# A nanobody against the bacterial ribonuclease P protein

The nanobody covers a stretch of β-strand surface, with adjoining helices and loops, on the protein component of bacterial ribonuclease P. Aromatic and other nonpolar side chains lie there beside positively charged ones. All the structures and binding effects described here are computed by a model, and none is measured in an experiment.

Target sequence: MKKQSYRKAQRITSSAGFKEIYQQGVWKSSRNFVTITCRNARGAGRLGITVSKKAGNAVRRNRIKRLIREFFRLNKALFPEGCDVIVMARKDMPQLSYPEVCRELTDLFERKDRT

Starting nanobody: QVQLVESGGGLVQAGDSLRLSCAASGRDFSRYDMGWFRQALGKEREFVAVIISSDGSTYYTDSVKGRFTISRDNAKNTVYLQMNSLKPEDTAVYYCARAIRNVRDYYEEEQAYNYWGQGTQVTVSS

A model of the two together, with the target as the first chain:
Amino acid sequence: MKKQSYRKAQRITSSAGFKEIYQQGVWKSSRNFVTITCRNARGAGRLGITVSKKAGNAVRRNRIKRLIREFFRLNKALFPEGCDVIVMARKDMPQLSYPEVCRELTDLFERKDRT
Amino acid sequence: QVQLVESGGGLVQAGDSLRLSCAASGRDFSRYDMGWFRQALGKEREFVAVIISSDGSTYYTDSVKGRFTISRDNAKNTVYLQMNSLKPEDTAVYYCARAIRNVRDYYEEEQAYNYWGQGTQVTVSS
Repeated sequence: MKKQSYRKAQRITSSAGFKEIYQQGVWKSSRNFVTITCRNARGAGRLGITVSKKAGNAVRRNRIKRLIREFFRLNKALFPEGCDVIVMARKDMPQLSYPEVCRELTDLFERKDRT
Repeated sequence: QVQLVESGGGLVQAGDSLRLSCAASGRDFSRYDMGWFRQALGKEREFVAVIISSDGSTYYTDSVKGRFTISRDNAKNTVYLQMNSLKPEDTAVYYCARAIRNVRDYYEEEQAYNYWGQGTQVTVSS
């Protein structure tokens, strides 16, 4: 089993799946991101990505999605086992570099839940 | 289950005022942040206002600041939106929403709200 390999089937793809996580998950926020983490009943964790249309045009939003996927692929250990995670890019997000995305998301995932 | 029922919409002229009401069913109304969103024809639903349950703080989208006031009456399980100096661009369906949890840091994100009313139409003629 490859440590850095994340199959497309490990992506949250249905609107019903997103909705369940929004309703049941634990929310954390930073200046540019929100993460929602929800324990799933079985199996490997999944990643969902939501980018606000107010974060930019389609080119910018697709770039943000690519950066978040790269972060997930290379930083699997930061993601809690057995959980679905949604990463939401917030409105009015500046043009972040990949290192800036990594710093902010790493901080966000390493913070302890308050409740 | 929680139900939210908006009322008070209608057709008015620019410069008029209108007060929307949202009656909430269910228990523990006073514990939840409450918001108003609106959706104009052909546009995405957008945040209008929120009232934070813990301290009564209110926040508004920029285009309505100084004209709209959100308030709540916990005894009546009701949230209000007082809309003054209405403009044609305020024409939209207005939705009441209840937050999943404290939304102080992400109140503009509609995904943070798990119960929604059916909406009430507000039409402002020029």

Residues are numbered sequentially along each chain, not by an antibody scheme. At the start, the nanobody's CDR3 loop meets target residues Y22, W27, M88, R90 and K91, while its framework residue E44 forms a salt bridge with target K53. Every mutation is in the nanobody, in CDR3 unless noted, and each mutant is made from and compared with the best design so far.

## The CDR3 residues near target Y22 and W27

What does Q111->F do?

Prediction: The effect is negative. Q111 rests against target Y22 and M88, but with phenylalanine the model cannot place the nanobody reliably. A rigid, nonpolar ring may fit less well than a flexible, polar side chain. Q111 stays.

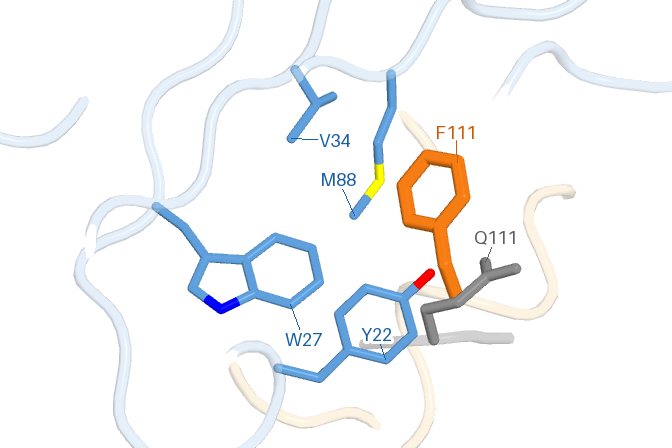
Q111->F near target Y22, W27 and M88, with the old side chain gray, the new one orange and target residues blue. Each close-up shows one of several predicted models, with close polar atoms joined by dashes; the text goes by what most predictions agree on, which may be fewer bonds.

How does A112->I fare?

Prediction: This mutation has a negative effect and is dropped. The methyl group of A112 lies against target W27, and isoleucine leaves the binding arrangement uncertain. There may be little room beside that ring.

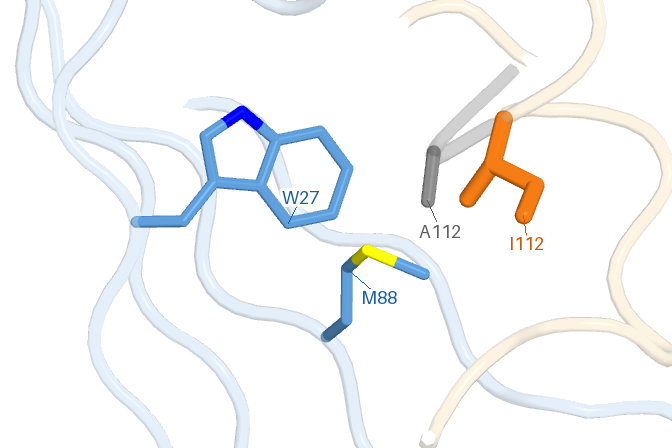
A112->I with target W27 and M88.

What happens with I100->N?

Prediction: The effect is positive, making this the best design so far. I100 only grazes target Y22, Q23 and W27, and the polar asparagine has no consistent partner. However, neighbouring binder R101 gains a hydrogen bond to the backbone of target Y22, so the benefit may come indirectly, from how the loop settles.

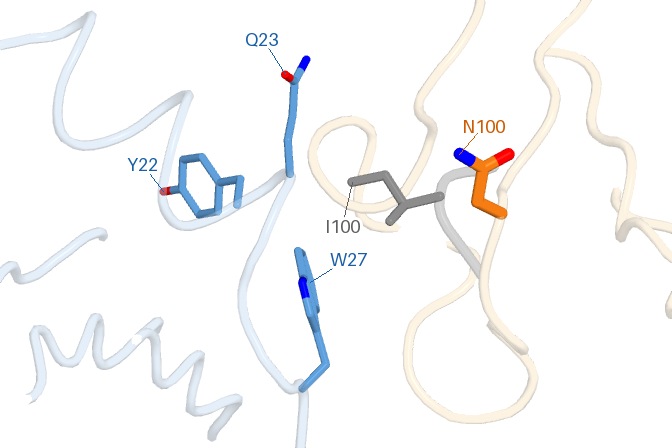
I100->N with target Y22, Q23 and W27.

What comes of combining Y107->P and Q111->E?

Prediction: Together they have a positive effect, and both are carried forward. Position 107 makes no lasting target contact before or after, while E111 touches target Y22 and W27, as Q111 does by this stage. Binder E108 moves its salt bridge from target K91 to R90. Proline may stiffen the loop and glutamate may suit the positively charged surface, but their contributions cannot be separated.

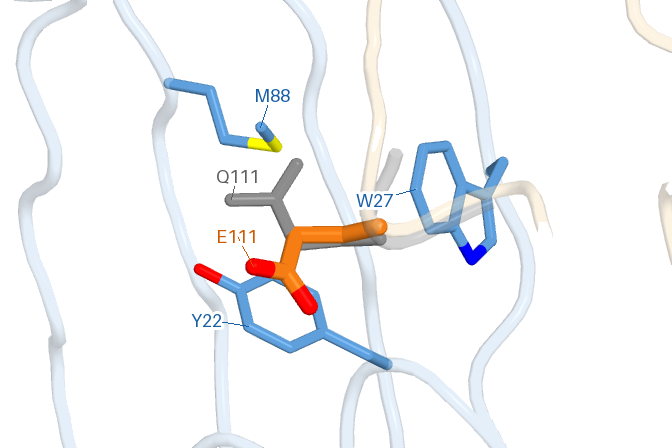
Q111->E with target Y22, W27 and M88.

## The stretch of CDR3 across the target's strands

How do Y106->W and E111->I work together?

Prediction: A large negative effect rules out this pair. Y106 lies against target W27, and E111 against Y22 and W27, whereas the mutant has no dependable placement. Either the larger ring or the loss of a polar side chain could be responsible.

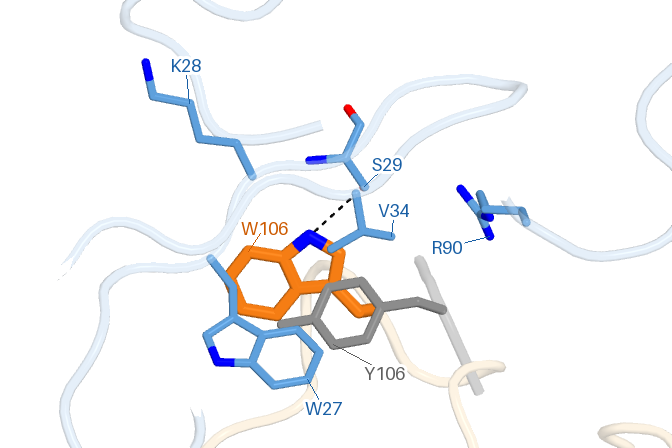
Y106->W with target W27, S29, V34 and R90.

What about Y106->F, E109->Y and E111->Q?

Prediction: The combined effect is positive, and this becomes the best design so far. F106 keeps the contact with target W27, and the restored Q111 still meets Y22 and W27. Where E109 reaches only target M88, tyrosine spreads over W27, V34, M88 and R90, although binder E108 loses touch with target K91. Covering more nonpolar surface plausibly helps, but no mutation is tested separately.

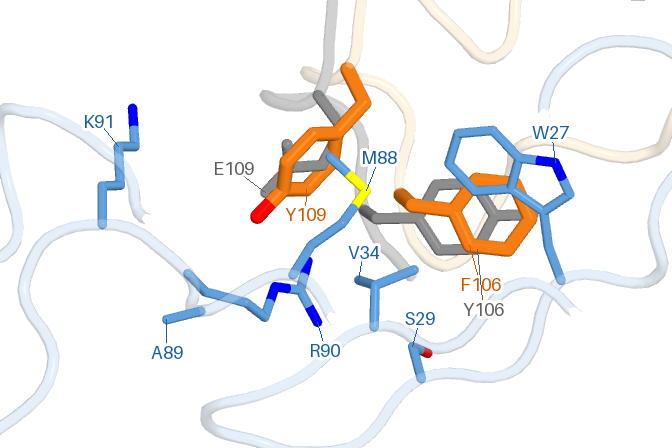
E109->Y and Y106->F with target W27, V34, M88 and R90.

What follows from Y109->L with Y113->R?

Prediction: The effect is strongly negative, and neither is kept. Y109 covers target W27, V34, M88 and R90, while Y113 has no regular target contact. The mutant cannot be positioned with confidence. Leucine may fit poorly, or arginine may disturb the loop or be repelled by the target's positive charges.

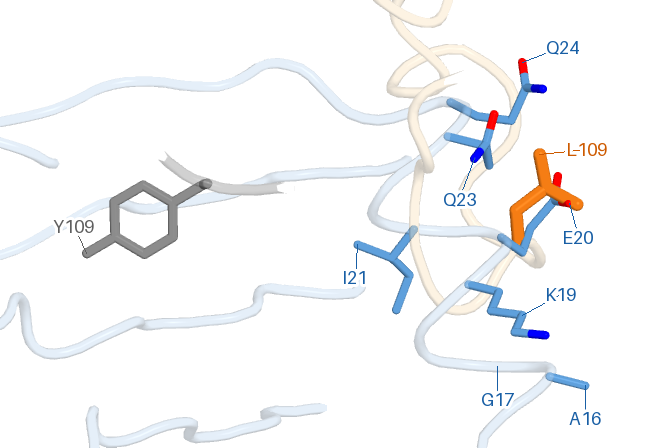
Y109->L, with the mutant overlaid on the earlier design's pose and target K19, E20, I21 and Q23 drawn.

And Y109->H on its own?

Prediction: Histidine has a negative effect, so tyrosine stays. H109 still touches target W27 and M88 but no longer reaches V34 or R90. Its more polar ring is probably a poorer match for this largely nonpolar patch.

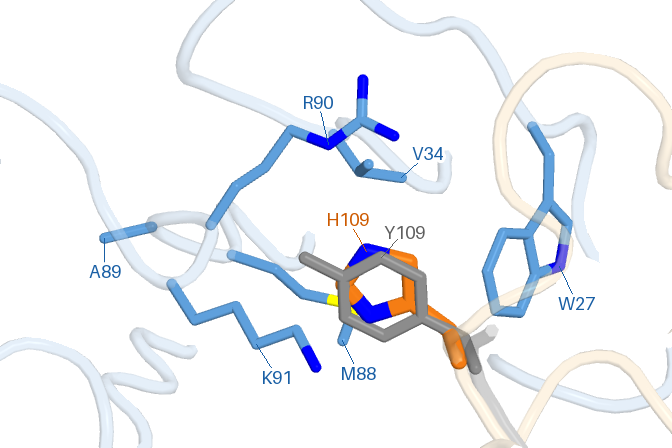
Y109->H with target W27, V34, M88 and R90.

## The flanks and centre of CDR3, and CDR1

What do R101->Y, A112->F and N114->L do together?

Prediction: They are discarded, with a large negative effect. Beforehand, R101 hydrogen-bonds to the backbone of target Y22 and Q23 and leans on W27, A112 also meets W27, and N114 brushes Q23. Afterwards the model finds no reliable arrangement. Losing arginine's hydrogen bonds and crowding W27 are both plausible causes.

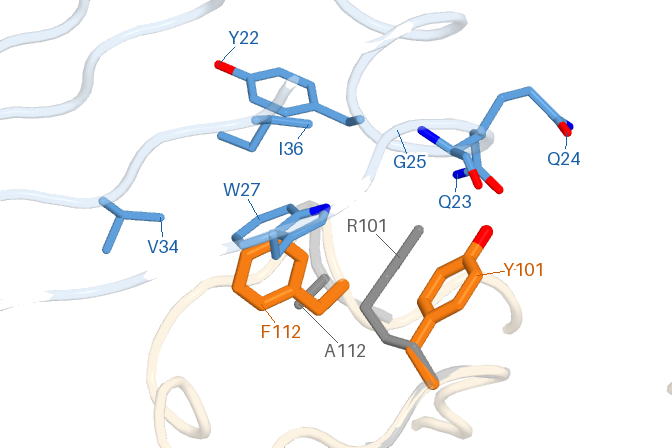
R101->Y and A112->F, overlaid on the earlier design's pose, with target Y22, Q23 and W27.

How does the set F106->V, Y113->V and N114->H fare?

Prediction: Its effect is strongly negative, and the best design so far stands. F106 rests on target W27, Y113 has no consistent target partner, and N114 only skims Q23. The mutant's placement is uncertain. Valine may be too short to replace the ring at 106, though the other mutations could also matter.

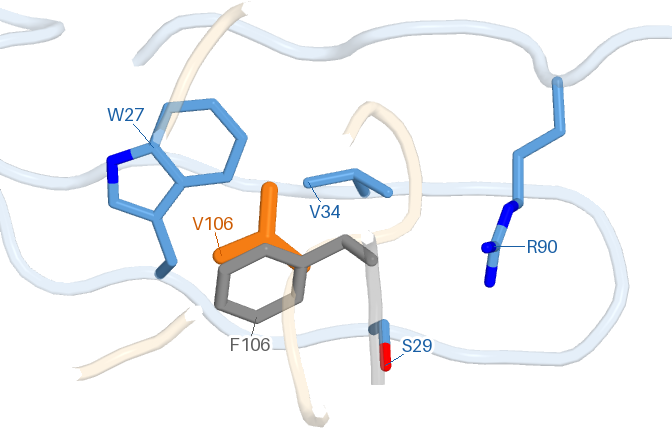
F106->V, overlaid on the earlier design's pose, with target W27, S29, V34 and R90.

What is the result of R31->K in CDR1, together with F106->Y and Y109->I?

Prediction: A positive effect makes this the best design so far. Position 31 has no lasting target contact in either form. Y106 extends from target W27 to S29 and V34, while I109 keeps W27 and M88 but gives up V34 and R90. Binder E108 regains target K91, and Q111 loses W27. A compact, nonpolar residue at 109 may leave room for tyrosine at 106, although no single mutation can be credited.

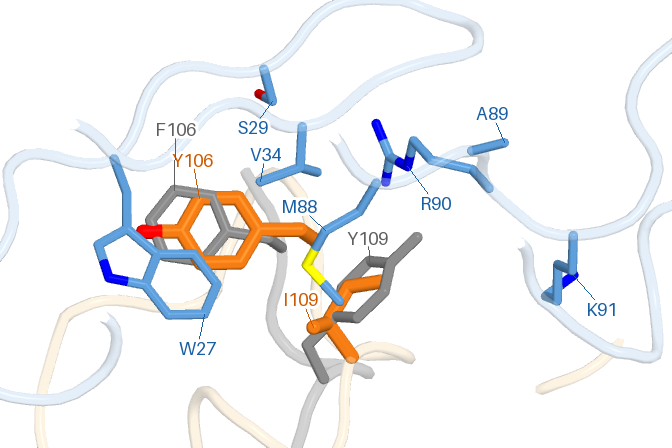
Y109->I and F106->Y with target W27, S29, V34 and M88.

## The CDR3 contacts around target W27 and R90

What does Y106->R do alone?

Prediction: The effect is large and negative, so Y106 remains. Arginine retains the contacts with target W27 and V34 but loses S29, and binder R101 loses its hydrogen bond to the Y22 backbone. An aromatic ring probably suits W27 better, and a positive charge may be unwelcome near target R90.

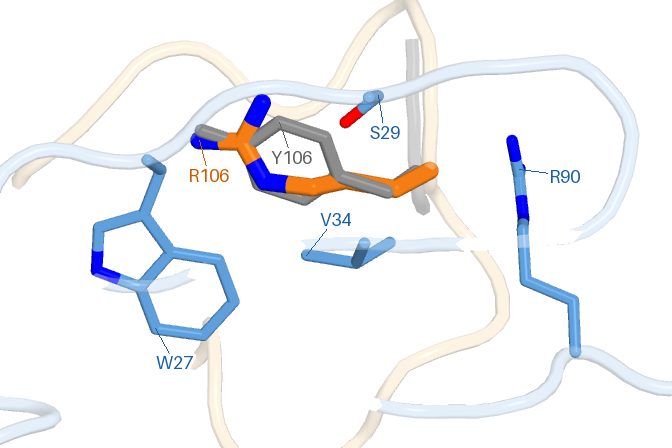
Y106->R with target W27, S29, V34 and R90.

What happens when I109->Y, Q111->E and N114->P are combined?

Prediction: This mutant shows a strongly negative effect and is set aside. Position 109 keeps target M88 and exchanges W27 for V34 and R90. E111 adds W27 to its Y22 contact, and P114 grazes Q23, where N114 has no steady partner. These contacts do not explain the size of the drop. Y109 and E111 each appear in earlier improvements, so the proline or the combination may be responsible.

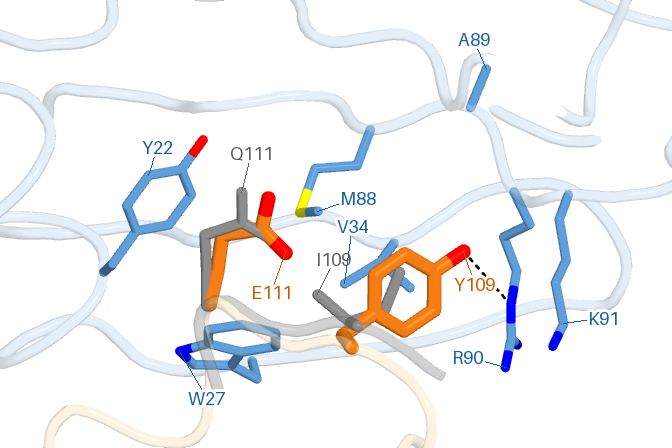
I109->Y and Q111->E with target Y22, W27, V34, M88 and R90.

How about D105->L, Y106->E and Q111->Y?

Prediction: The trio has a large negative effect and is not retained. D105 makes a backbone hydrogen bond to target R90, Y106 covers W27, S29 and V34, and Q111 meets Y22. No trustworthy arrangement emerges for the mutant. Removing the ring at 106 and adding one at 111 both resemble changes that fare poorly alone.

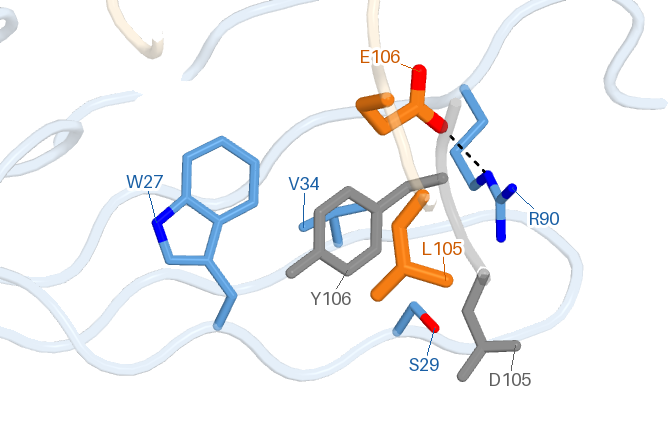
Y106->E and D105->L with target W27, S29, V34 and R90.

What do N100->F, E108->Q and Q111->L bring?

Prediction: Their joint effect is strongly negative, so all are dropped. N100 lightly touches target Q23, E108 forms a salt bridge with R90 and lies against K91, and Q111 meets Y22. The model cannot settle on a placement for the mutant. Neutral glutamine cannot form that salt bridge, but the new nonpolar side chains may also contribute.

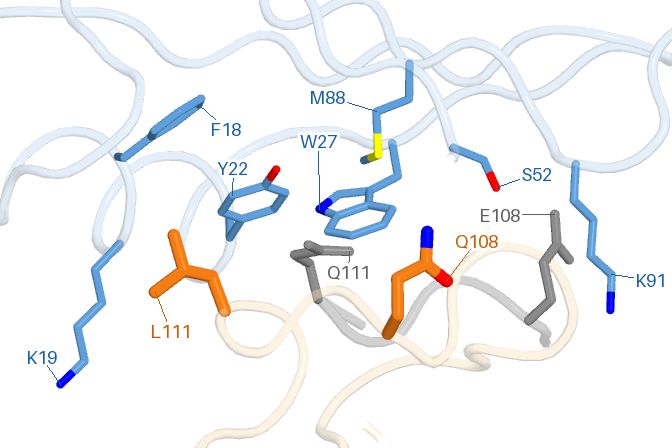
Q111->L and E108->Q with target Y22, W27, M88 and K91.

What does A112->K do?

Prediction: Lysine brings a large negative effect, and alanine stays. The close contact of A112 with target W27 gives way to an uncertain complex. As with isoleucine, limited space is a likely reason, here perhaps compounded by positive charge.

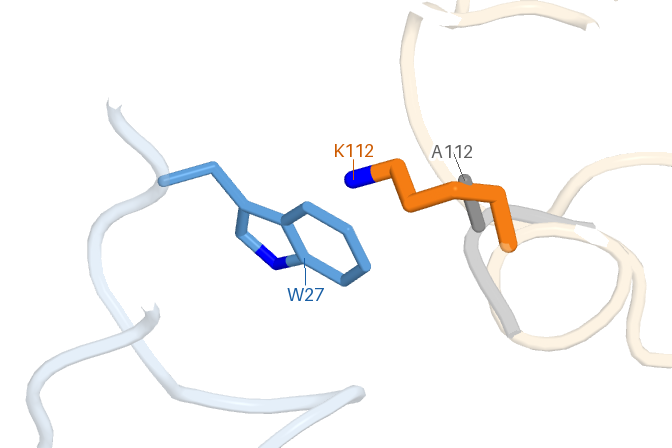
A112->K with target W27.

## What the target wants from a binder

The best design overall comes from the mutant combining R31->K, F106->Y and Y109->I. Relative to the start it carries R31->K, I100->N, Y107->P and E109->I. Its predicted effect on binding is strongly positive, and its interface is modelled with confidence.

Final nanobody: QVQLVESGGGLVQAGDSLRLSCAASGRDFSKYDMGWFRQALGKEREFVAVIISSDGSTYYTDSVKGRFTISRDNAKNTVYLQMNSLKPEDTAVYYCARANRNVRDYPEIEQAYNYWGQGTQVTVSS

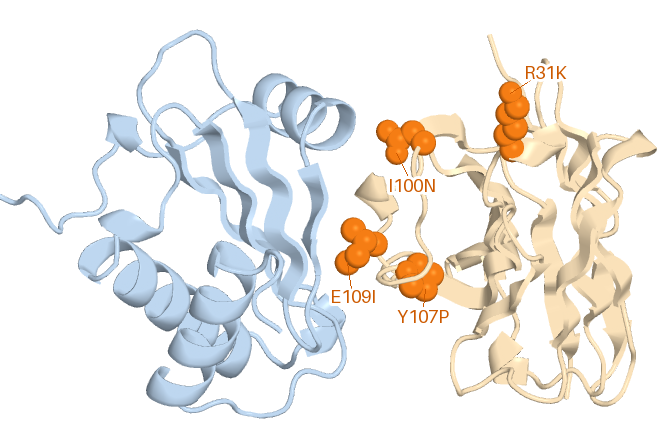
The whole final complex, with the target pale blue, the nanobody pale orange and side chains that differ from the start as orange spheres.

The predictions favor a CDR3 gathered around target W27, which binder R101, Y106, I109 and A112 all touch. They favor tyrosine or phenylalanine at 106 and a small alanine at 112. At 109, isoleucine or tyrosine can cover target M88, depending on the surrounding residues. Position 111 suits glutamine or glutamate beside target Y22, and asparagine is preferred to isoleucine at 100.

Polar contacts surround this centre, though their individual value is untested. Binder R101 hydrogen-bonds to the backbone of target Y22 and Q23, and D105 makes a backbone hydrogen bond to R90. Binder E108, E44 and E46 form salt bridges with target R90, K53 and K54, respectively.

The clearest things to avoid are larger side chains at 112, arginine at 106, histidine at 109 and phenylalanine at 111. Other bulky or nonpolar residues at 111, and replacements at 113 or 114, also fare poorly in the predictions, but are tried only alongside other mutations.